# A nanobody against a UPF0235 protein, residue by residue

The target is K1000chlam4_01067, a UPF0235 family protein from Chlamydiota; the sequence used may be just one domain of it. Its binding site combines largely hydrophobic strand and helix surfaces with loops that carry charged residues.

Target sequence: MLRQTDQGIILSIKVIPKASQNKIVGWEEEFLKIRVAAPPDKGAANRELIRFLARELEIPQREVIILKGETSRKKEILLPTYIAQKIP

Starting nanobody (VHH): EVQLVESGGGLVQAGGSLGLSCSASGLTFLFAYTGWYRQAPGKQREFVARITILGKTYYADTVKGRFTISRDNAKNTVYLQMNSLKPEDTAVYYCSSARVRSGPYWGQGTLVTVSS

Numbering runs sequentially along each chain and follows no antibody scheme. All structures and outcomes here are computed predictions, and none has been tested by experiment.

At the start, the nanobody's CDR1 lies against target residues including Ile24, Trp27, Leu53 and Leu57. CDR2 reaches the target's Ile9 and Ala84, and CDR3 meets its Glu58 and Ile83. Each round makes one or more substitutions in the best design so far, the incumbent, and is judged against it.

## CDR2 and the approach to target Glu58

Round 1 makes L54W in CDR2, and the design ranks lower. Leu54 rests against the target's Ile9 and Ala84, whereas the tryptophan variant cannot be placed reliably on the target. The indole may be too bulky for this patch.

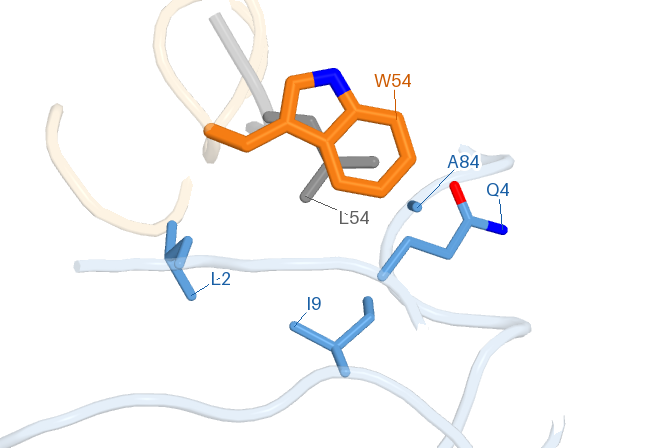
L54W beside target Leu2, Gln4, Ile9 and Ala84, with the old side chain gray, the new one orange and target residues blue. In every panel, a dashed line is a polar contact in that particular model; the text counts only contacts that most of the models share.

With R99W in CDR3, round 2 gives a poorer predicted binder. Arg99 lies against target Glu58 and forms a salt bridge with it. Tryptophan offers no positive charge, and no dependable model of the complex emerges.

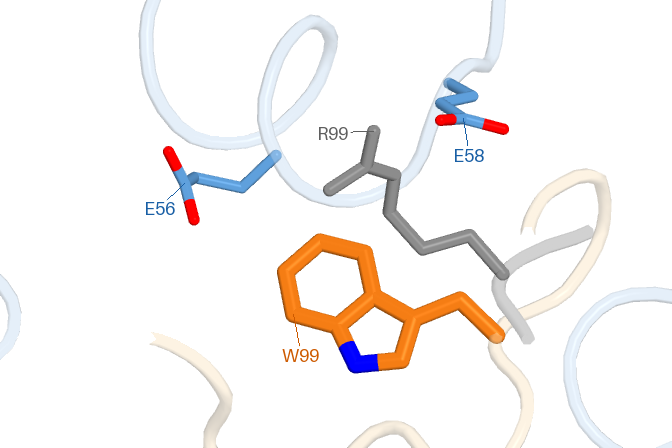
R99W near target Glu56 and Glu58.

Round 3 tries R99Y, and computed binding goes down. Tyrosine can donate a hydrogen bond, yet the placement is again uncertain. A rigid aromatic ring seems a poor replacement for flexible arginine beside the target's Glu58, though shape and charge cannot be separated here.

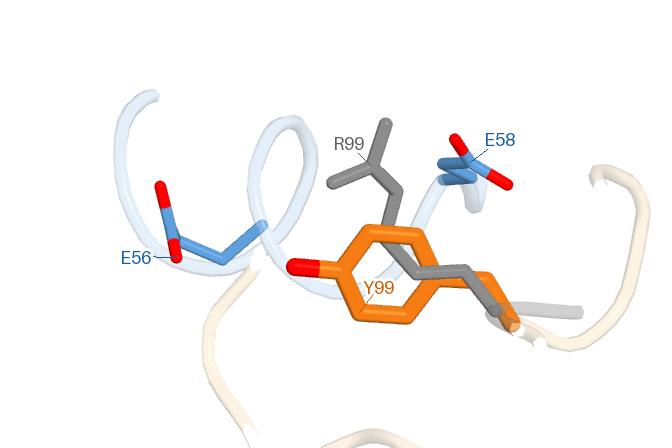
R99Y near target Glu56 and Glu58.

## Around target residues Ala84 to Ile87

Round 4 combines L30P/Y33F/I53V and ranks lower. In CDR1, Pro30 keeps leucine's contacts with target Leu2 and Trp27 but misses Leu32. Phe33 gives up tyrosine's hydrogen bonding to the backbone of target Ala84 and Gln85, and lies along Ala84 to Ile87. In CDR2, Val53 meets target Ala84, where isoleucine only grazed Leu2 and Ile83. The cost cannot be assigned to any one substitution.

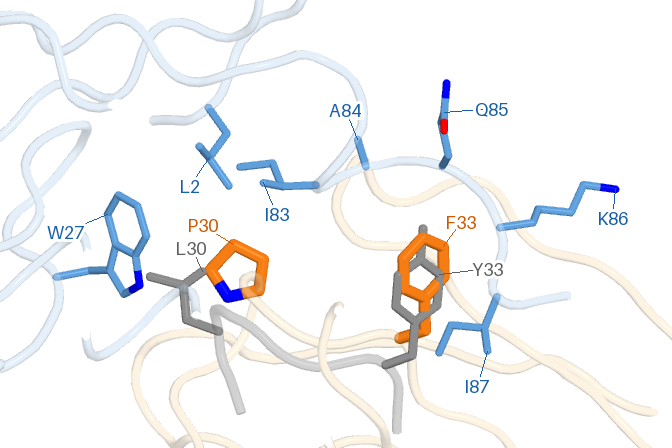
Y33F and L30P with target Leu2, Trp27 and Ile83 to Ile87.

Y33F/T52E, in round 5, is predicted to bind more tightly and becomes the incumbent. Phe33 rests on target Ala84, Gln85 and Lys86, while the binder's Val100 gains contact with Ile87. Glu52 in CDR2 just brushes target Ala84; threonine had no stable contact. Tyrosine's hydroxyl is evidently dispensable in this setting, although neither substitution can take the credit alone.

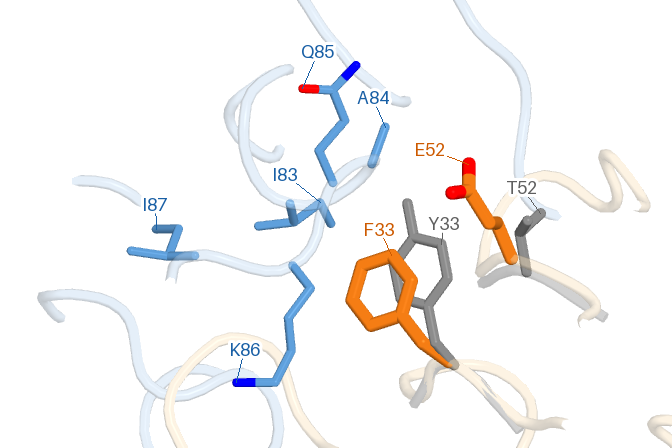
Y33F and T52E beside target Ile83 to Ile87.

In round 6, A98S in CDR3 ranks higher and is carried forward. Both alanine and serine sit against target Lys86, so the contacts do not explain the gain. The added hydroxyl might help shape the loop.

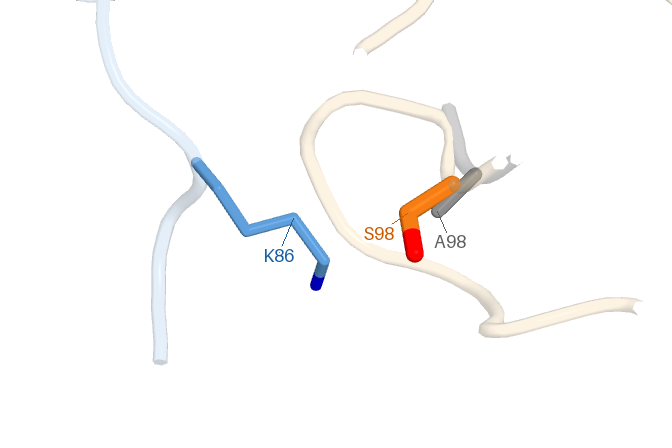
A98S next to target Lys86.

## The hydrophobic face of CDR1

Computed binding drops sharply with L30W/F33T in round 7. Trp30 touches target Leu2 and Trp27 but not Leu32, and the small Thr33 hardly reaches Gln85. The binder's Arg50 picks up target Ile87, while Val100 and Arg101 lose it, including Val100's backbone hydrogen bond. The ring at position 33 may help hold CDR3 against this segment.

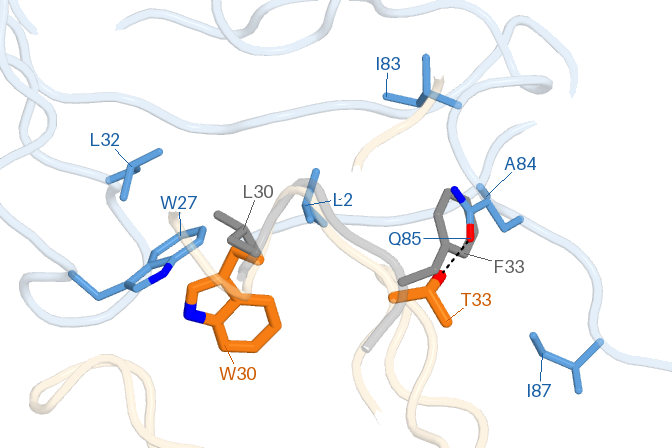
L30W and F33T with target Leu2, Trp27, Leu32, Ala84, Gln85 and Ile87.

Round 8, F31L/S102I, yields a much poorer predicted binder. Phe31 in CDR1 nestles among the target's Leu11, Ile24, Leu53, Glu56 and Leu57, and Ser102 in CDR3 hydrogen-bonds to Glu58. The variant has no trustworthy placement. Leucine may underfill the hydrophobic pocket, and isoleucine lacks serine's hydroxyl; either could matter.

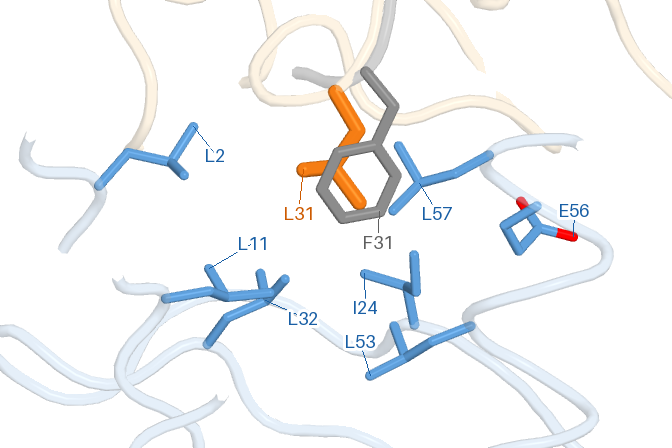
F31L among target Leu11, Ile24, Leu32, Leu53 and Leu57.

F31M/F33L/S98G ranks far lower in round 9. It replaces both CDR1 rings with flexible side chains and removes the serine beside target Lys86. The modelled complex is too uncertain for new contacts to be read, but loss of aromatic packing is a plausible cause.

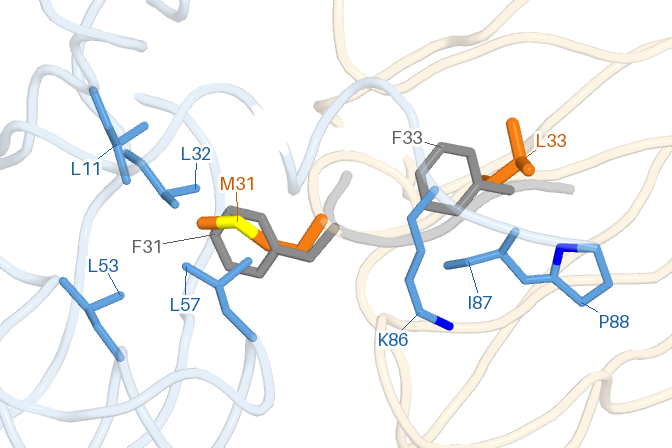
F31M and F33L with target Leu11, Leu32, Leu53, Leu57, Lys86 and Ile87.

## CDR3 between target Glu58 and Ile87

Round 10 introduces R101E alone, which is predicted to be very harmful. Arg101 in CDR3 touches target Glu58 and Ile87 and hydrogen-bonds to Glu58's backbone. Glutamate still touches Glu58 and bonds to it through its own main chain, but arginine's other interactions disappear, as does Val100's hold on Ile87. A shorter side chain and repulsion between the glutamates probably both contribute.

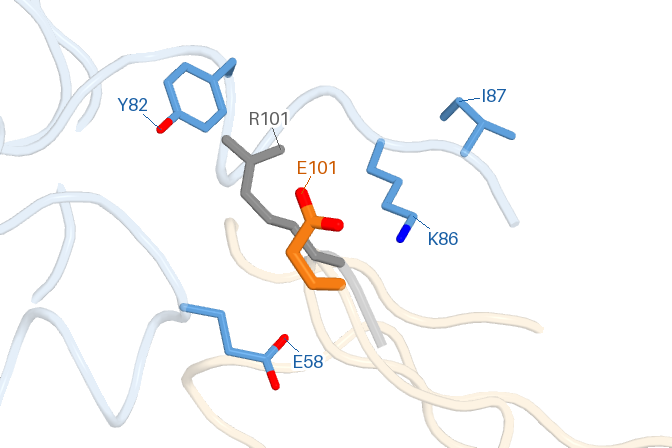
R101E with target Glu58, Tyr82, Lys86 and Ile87.

G103P, in round 11, is predicted to be harmless but no improvement, so the incumbent stays. Neither residue at this CDR3 position has a lasting target contact. The binder's Arg99, Val100 and Arg101 gain hydrogen bonds to target Glu56, Lys86 and Tyr82 respectively, while Val100 loses its packing against Ile83 and Arg101 its packing against Glu58. These shifts may cancel out.

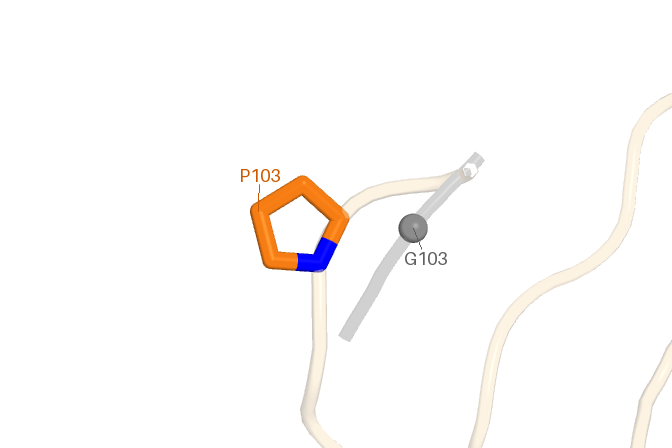
G103P, with no target residue close enough to be drawn.

Round 12 makes L30I/R101G/S102A, and computed binding goes far down. Ile30 holds target Trp27 and Leu32 but loses Leu2. Gly101 and Ala102 only skim target Glu58, without their predecessors' hydrogen bonds, and Val100's backbone bond to Ile87 also goes. Stripping these polar side chains probably loosens CDR3, though Ile30 may share the blame.

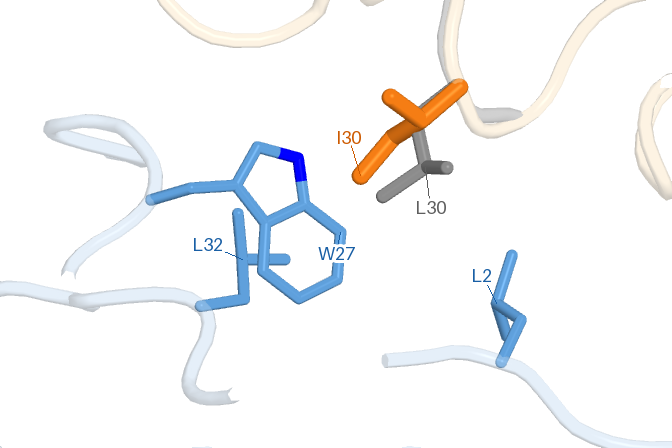
L30I beside target Leu2, Trp27 and Leu32.

The E52N/L54P/R101G variant of round 13 is predicted to bind much more weakly. Asn52 gains a hydrogen bond to the backbone of target Ala84, but Pro54 keeps only Ala84, losing leucine's reach to Gln4 and Ile9. Gly101 retains just a main-chain bond to target Glu58, and Val100 again loses its bond to Ile87. A new hydrogen bond does not guarantee a better design.

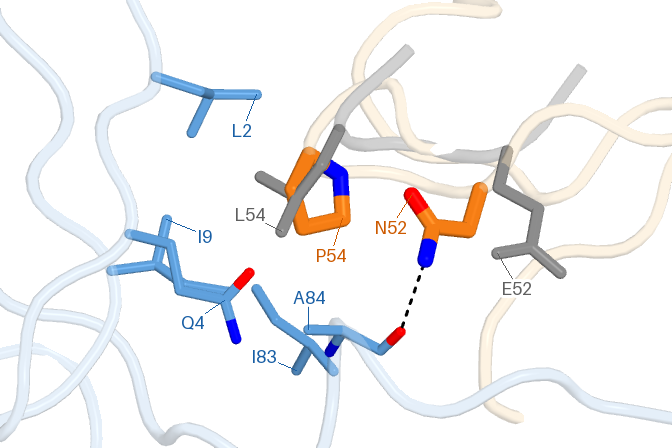
L54P and E52N with target Leu2, Gln4, Ile9, Ile83 and Ala84.

Round 14, L54F/R99G/V100I, ranks lower. Phe54 trades target Gln4 for Leu2. Gly99 forfeits the Glu58 salt bridge but bonds to Lys86 through its backbone, and Ile100 adds packing against target Leu57 and a backbone bond to Glu58. Meanwhile the binder's Thr28, Leu30 and Phe31 lose Ile24, Leu2 and Leu11 respectively, so local gains may come at the expense of CDR1's fit.

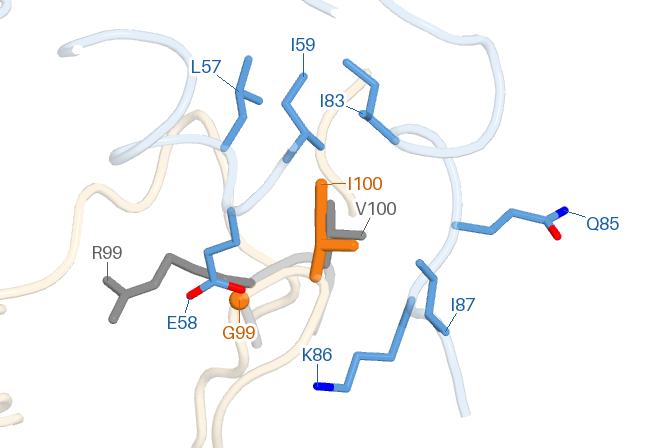
V100I and R99G with target Leu57, Glu58, Ile83, Lys86 and Ile87.

## Where CDR1 and CDR3 share the site

In round 15, F33D/S98W is a poorer predicted binder. Asp33 forms a salt bridge with target Lys86 but abandons the ring's contacts with Ala84 and Gln85. Trp98, for all its size, scarcely meets Lys86 and Ile87. The binder's Val100 also loses target Ile87, and Phe31 loses Leu53. The new charge pair apparently cannot repay the lost packing.

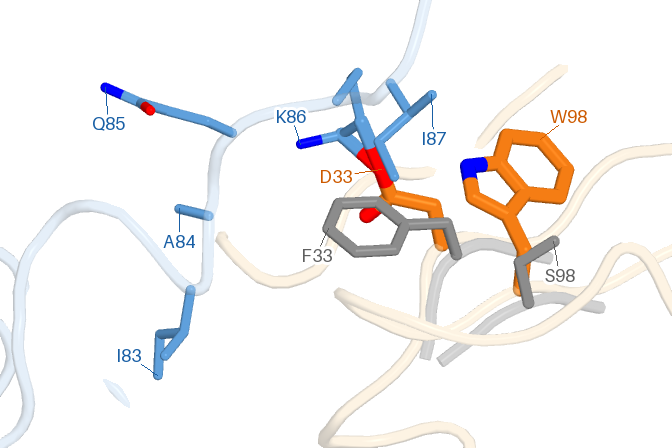
F33D and S98W beside target Ile83 to Ile87.

Round 16 tests F31Y/S102F, which ranks much lower. No convincing arrangement of the complex is found. Tyrosine would bring a hydroxyl into Phe31's largely nonpolar pocket, and phenylalanine would put a bulky ring where Ser102 bonds to target Glu58. As in round 8, the two effects are entangled.

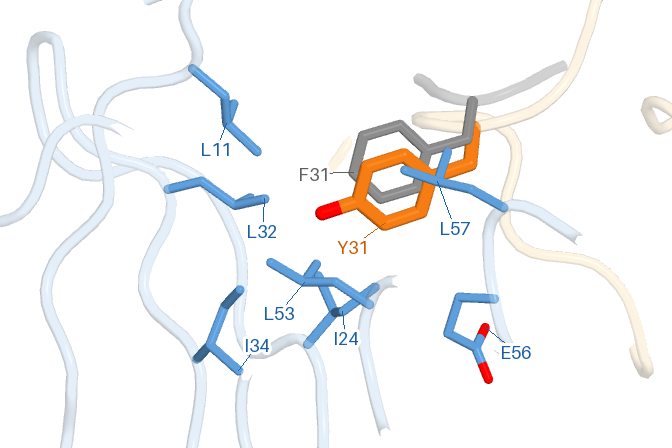
F31Y among target Leu11, Ile24, Leu32, Leu53 and Leu57.

With E52G/V100L/G103P in round 17, computed binding goes up greatly, and this variant becomes the incumbent. Leu100 keeps valine's contacts with target Ile83 and Ile87, including the backbone pairing with Ile87. It adds packing against Tyr82 and backbone hydrogen bonds to Glu58 and Lys86. The binder's Ser102 and framework Asn73 gain backbone bonds to target Lys86 and Trp27 respectively.

Gly52 and Pro103 have no persistent target contacts, and Pro103 alone was neutral, so leucine's longer reach is the likeliest explanation, though it is not isolated. The gain comes despite losing contacts from Leu30 to target Leu32 and Ser98 to Lys86, along with Arg99's salt bridge, which is therefore not essential in this model.

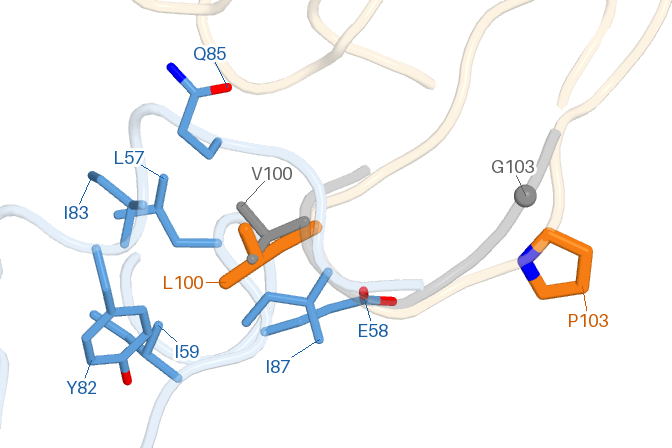
V100L and G103P with target Leu57, Glu58, Tyr82, Ile83 and Ile87.

Round 18 brings T28N/R101E/S102N, predicted to be strongly harmful. In the incumbent, Thr28 in CDR1 touches target Ile24, Arg101 bonds to Glu58 and Tyr82, and Ser102 bonds to Glu58 and Lys86. The variant's placement is unreliable. R101E was damaging by itself earlier and may be sufficient here, leaving the asparagines unjudged.

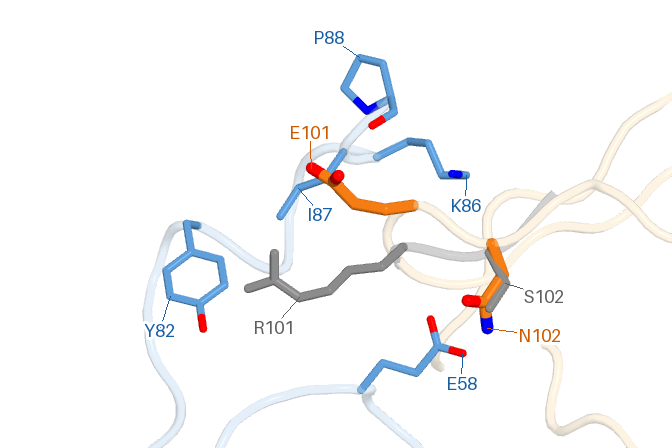
R101E and S102N, overlaid on the incumbent's pose, with target Glu58, Tyr82, Lys86 and Ile87.

F33I/L100I, in round 19, is a far poorer predicted binder. Ile33 touches target Pro88 instead of Ala84 to Lys86. Ile100 meets target Ile83 and Lys86 but loses Tyr82, Ile87 and leucine's backbone hydrogen bonds. Since Ile100 bonded to Glu58 and Ile87 in round 14, its branching alone is an unlikely explanation; losing the ring at position 33 may matter as well.

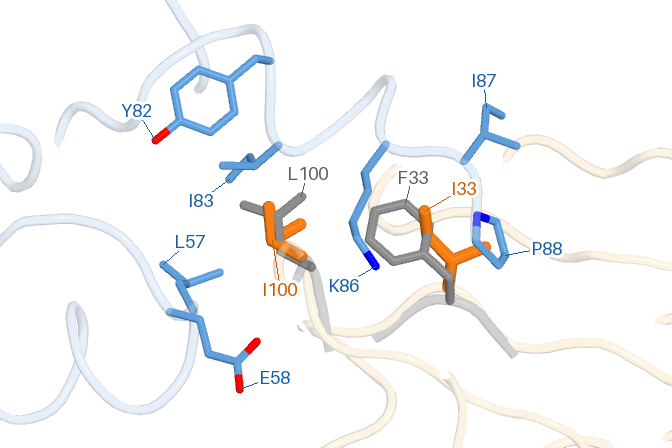
L100I and F33I with target Glu58, Tyr82, Ile83 and Lys86 to Pro88.

## The interface as a whole

The best design comes from round 17 and differs from the start by Y33F/T52G/A98S/V100L/G103P. It ranks far higher than the starting nanobody, and its interface is modelled with confidence.

Final sequence: EVQLVESGGGLVQAGGSLGLSCSASGLTFLFAFTGWYRQAPGKQREFVARIGILGKTYYADTVKGRFTISRDNAKNTVYLQMNSLKPEDTAVYYCSSSRLRSPPYWGQGTLVTVSS

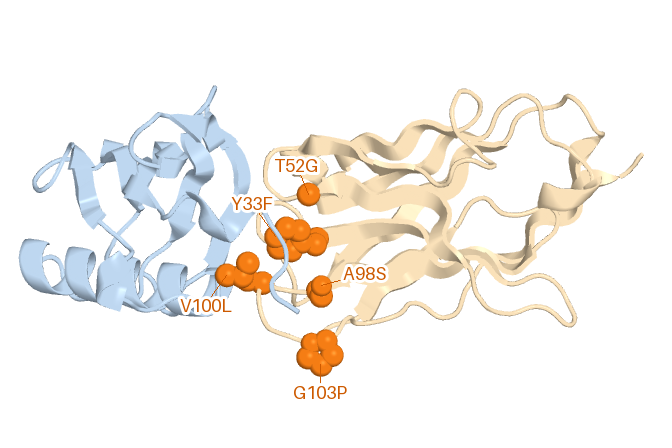
The final complex, with the target pale blue, the binder pale orange and side chains that differ from the start as orange spheres.

The predictions favor hydrophobic CDR1 side chains: Phe31 in the target pocket lined by Leu11, Ile24, Leu32, Leu53 and Leu57, Leu30 against Leu2 and Trp27, and an aromatic ring at position 33 along Ala84 to Lys86. In CDR2, they favor a medium-sized aliphatic residue, Leu54, over target Ile9 and Ala84. The support for binder positions 30, 31 and 33 comes from combined substitutions, so it is less direct.

In CDR3, they favor a loop whose backbone hydrogen-bonds to target Glu58, Lys86 and Ile87. Leu100 supplies nonpolar packing against target Tyr82, Ile83 and Ile87. The long, basic Arg101 and small, polar Ser102 engage Glu58, with serine preferred over alanine at position 98 and arginine retained at 99. Binder positions 52 and 103 need no direct contact.

The predictions argue against an acidic residue or glycine at binder position 101, aromatic rings at 99, tryptophan at 54, and nonaromatic residues at 33. They also discourage replacing Phe31 and Ser102 together. An added salt bridge or hydrogen bond is a poor bargain in these models when it comes with a weakened CDR3 hold on the target's Ile87.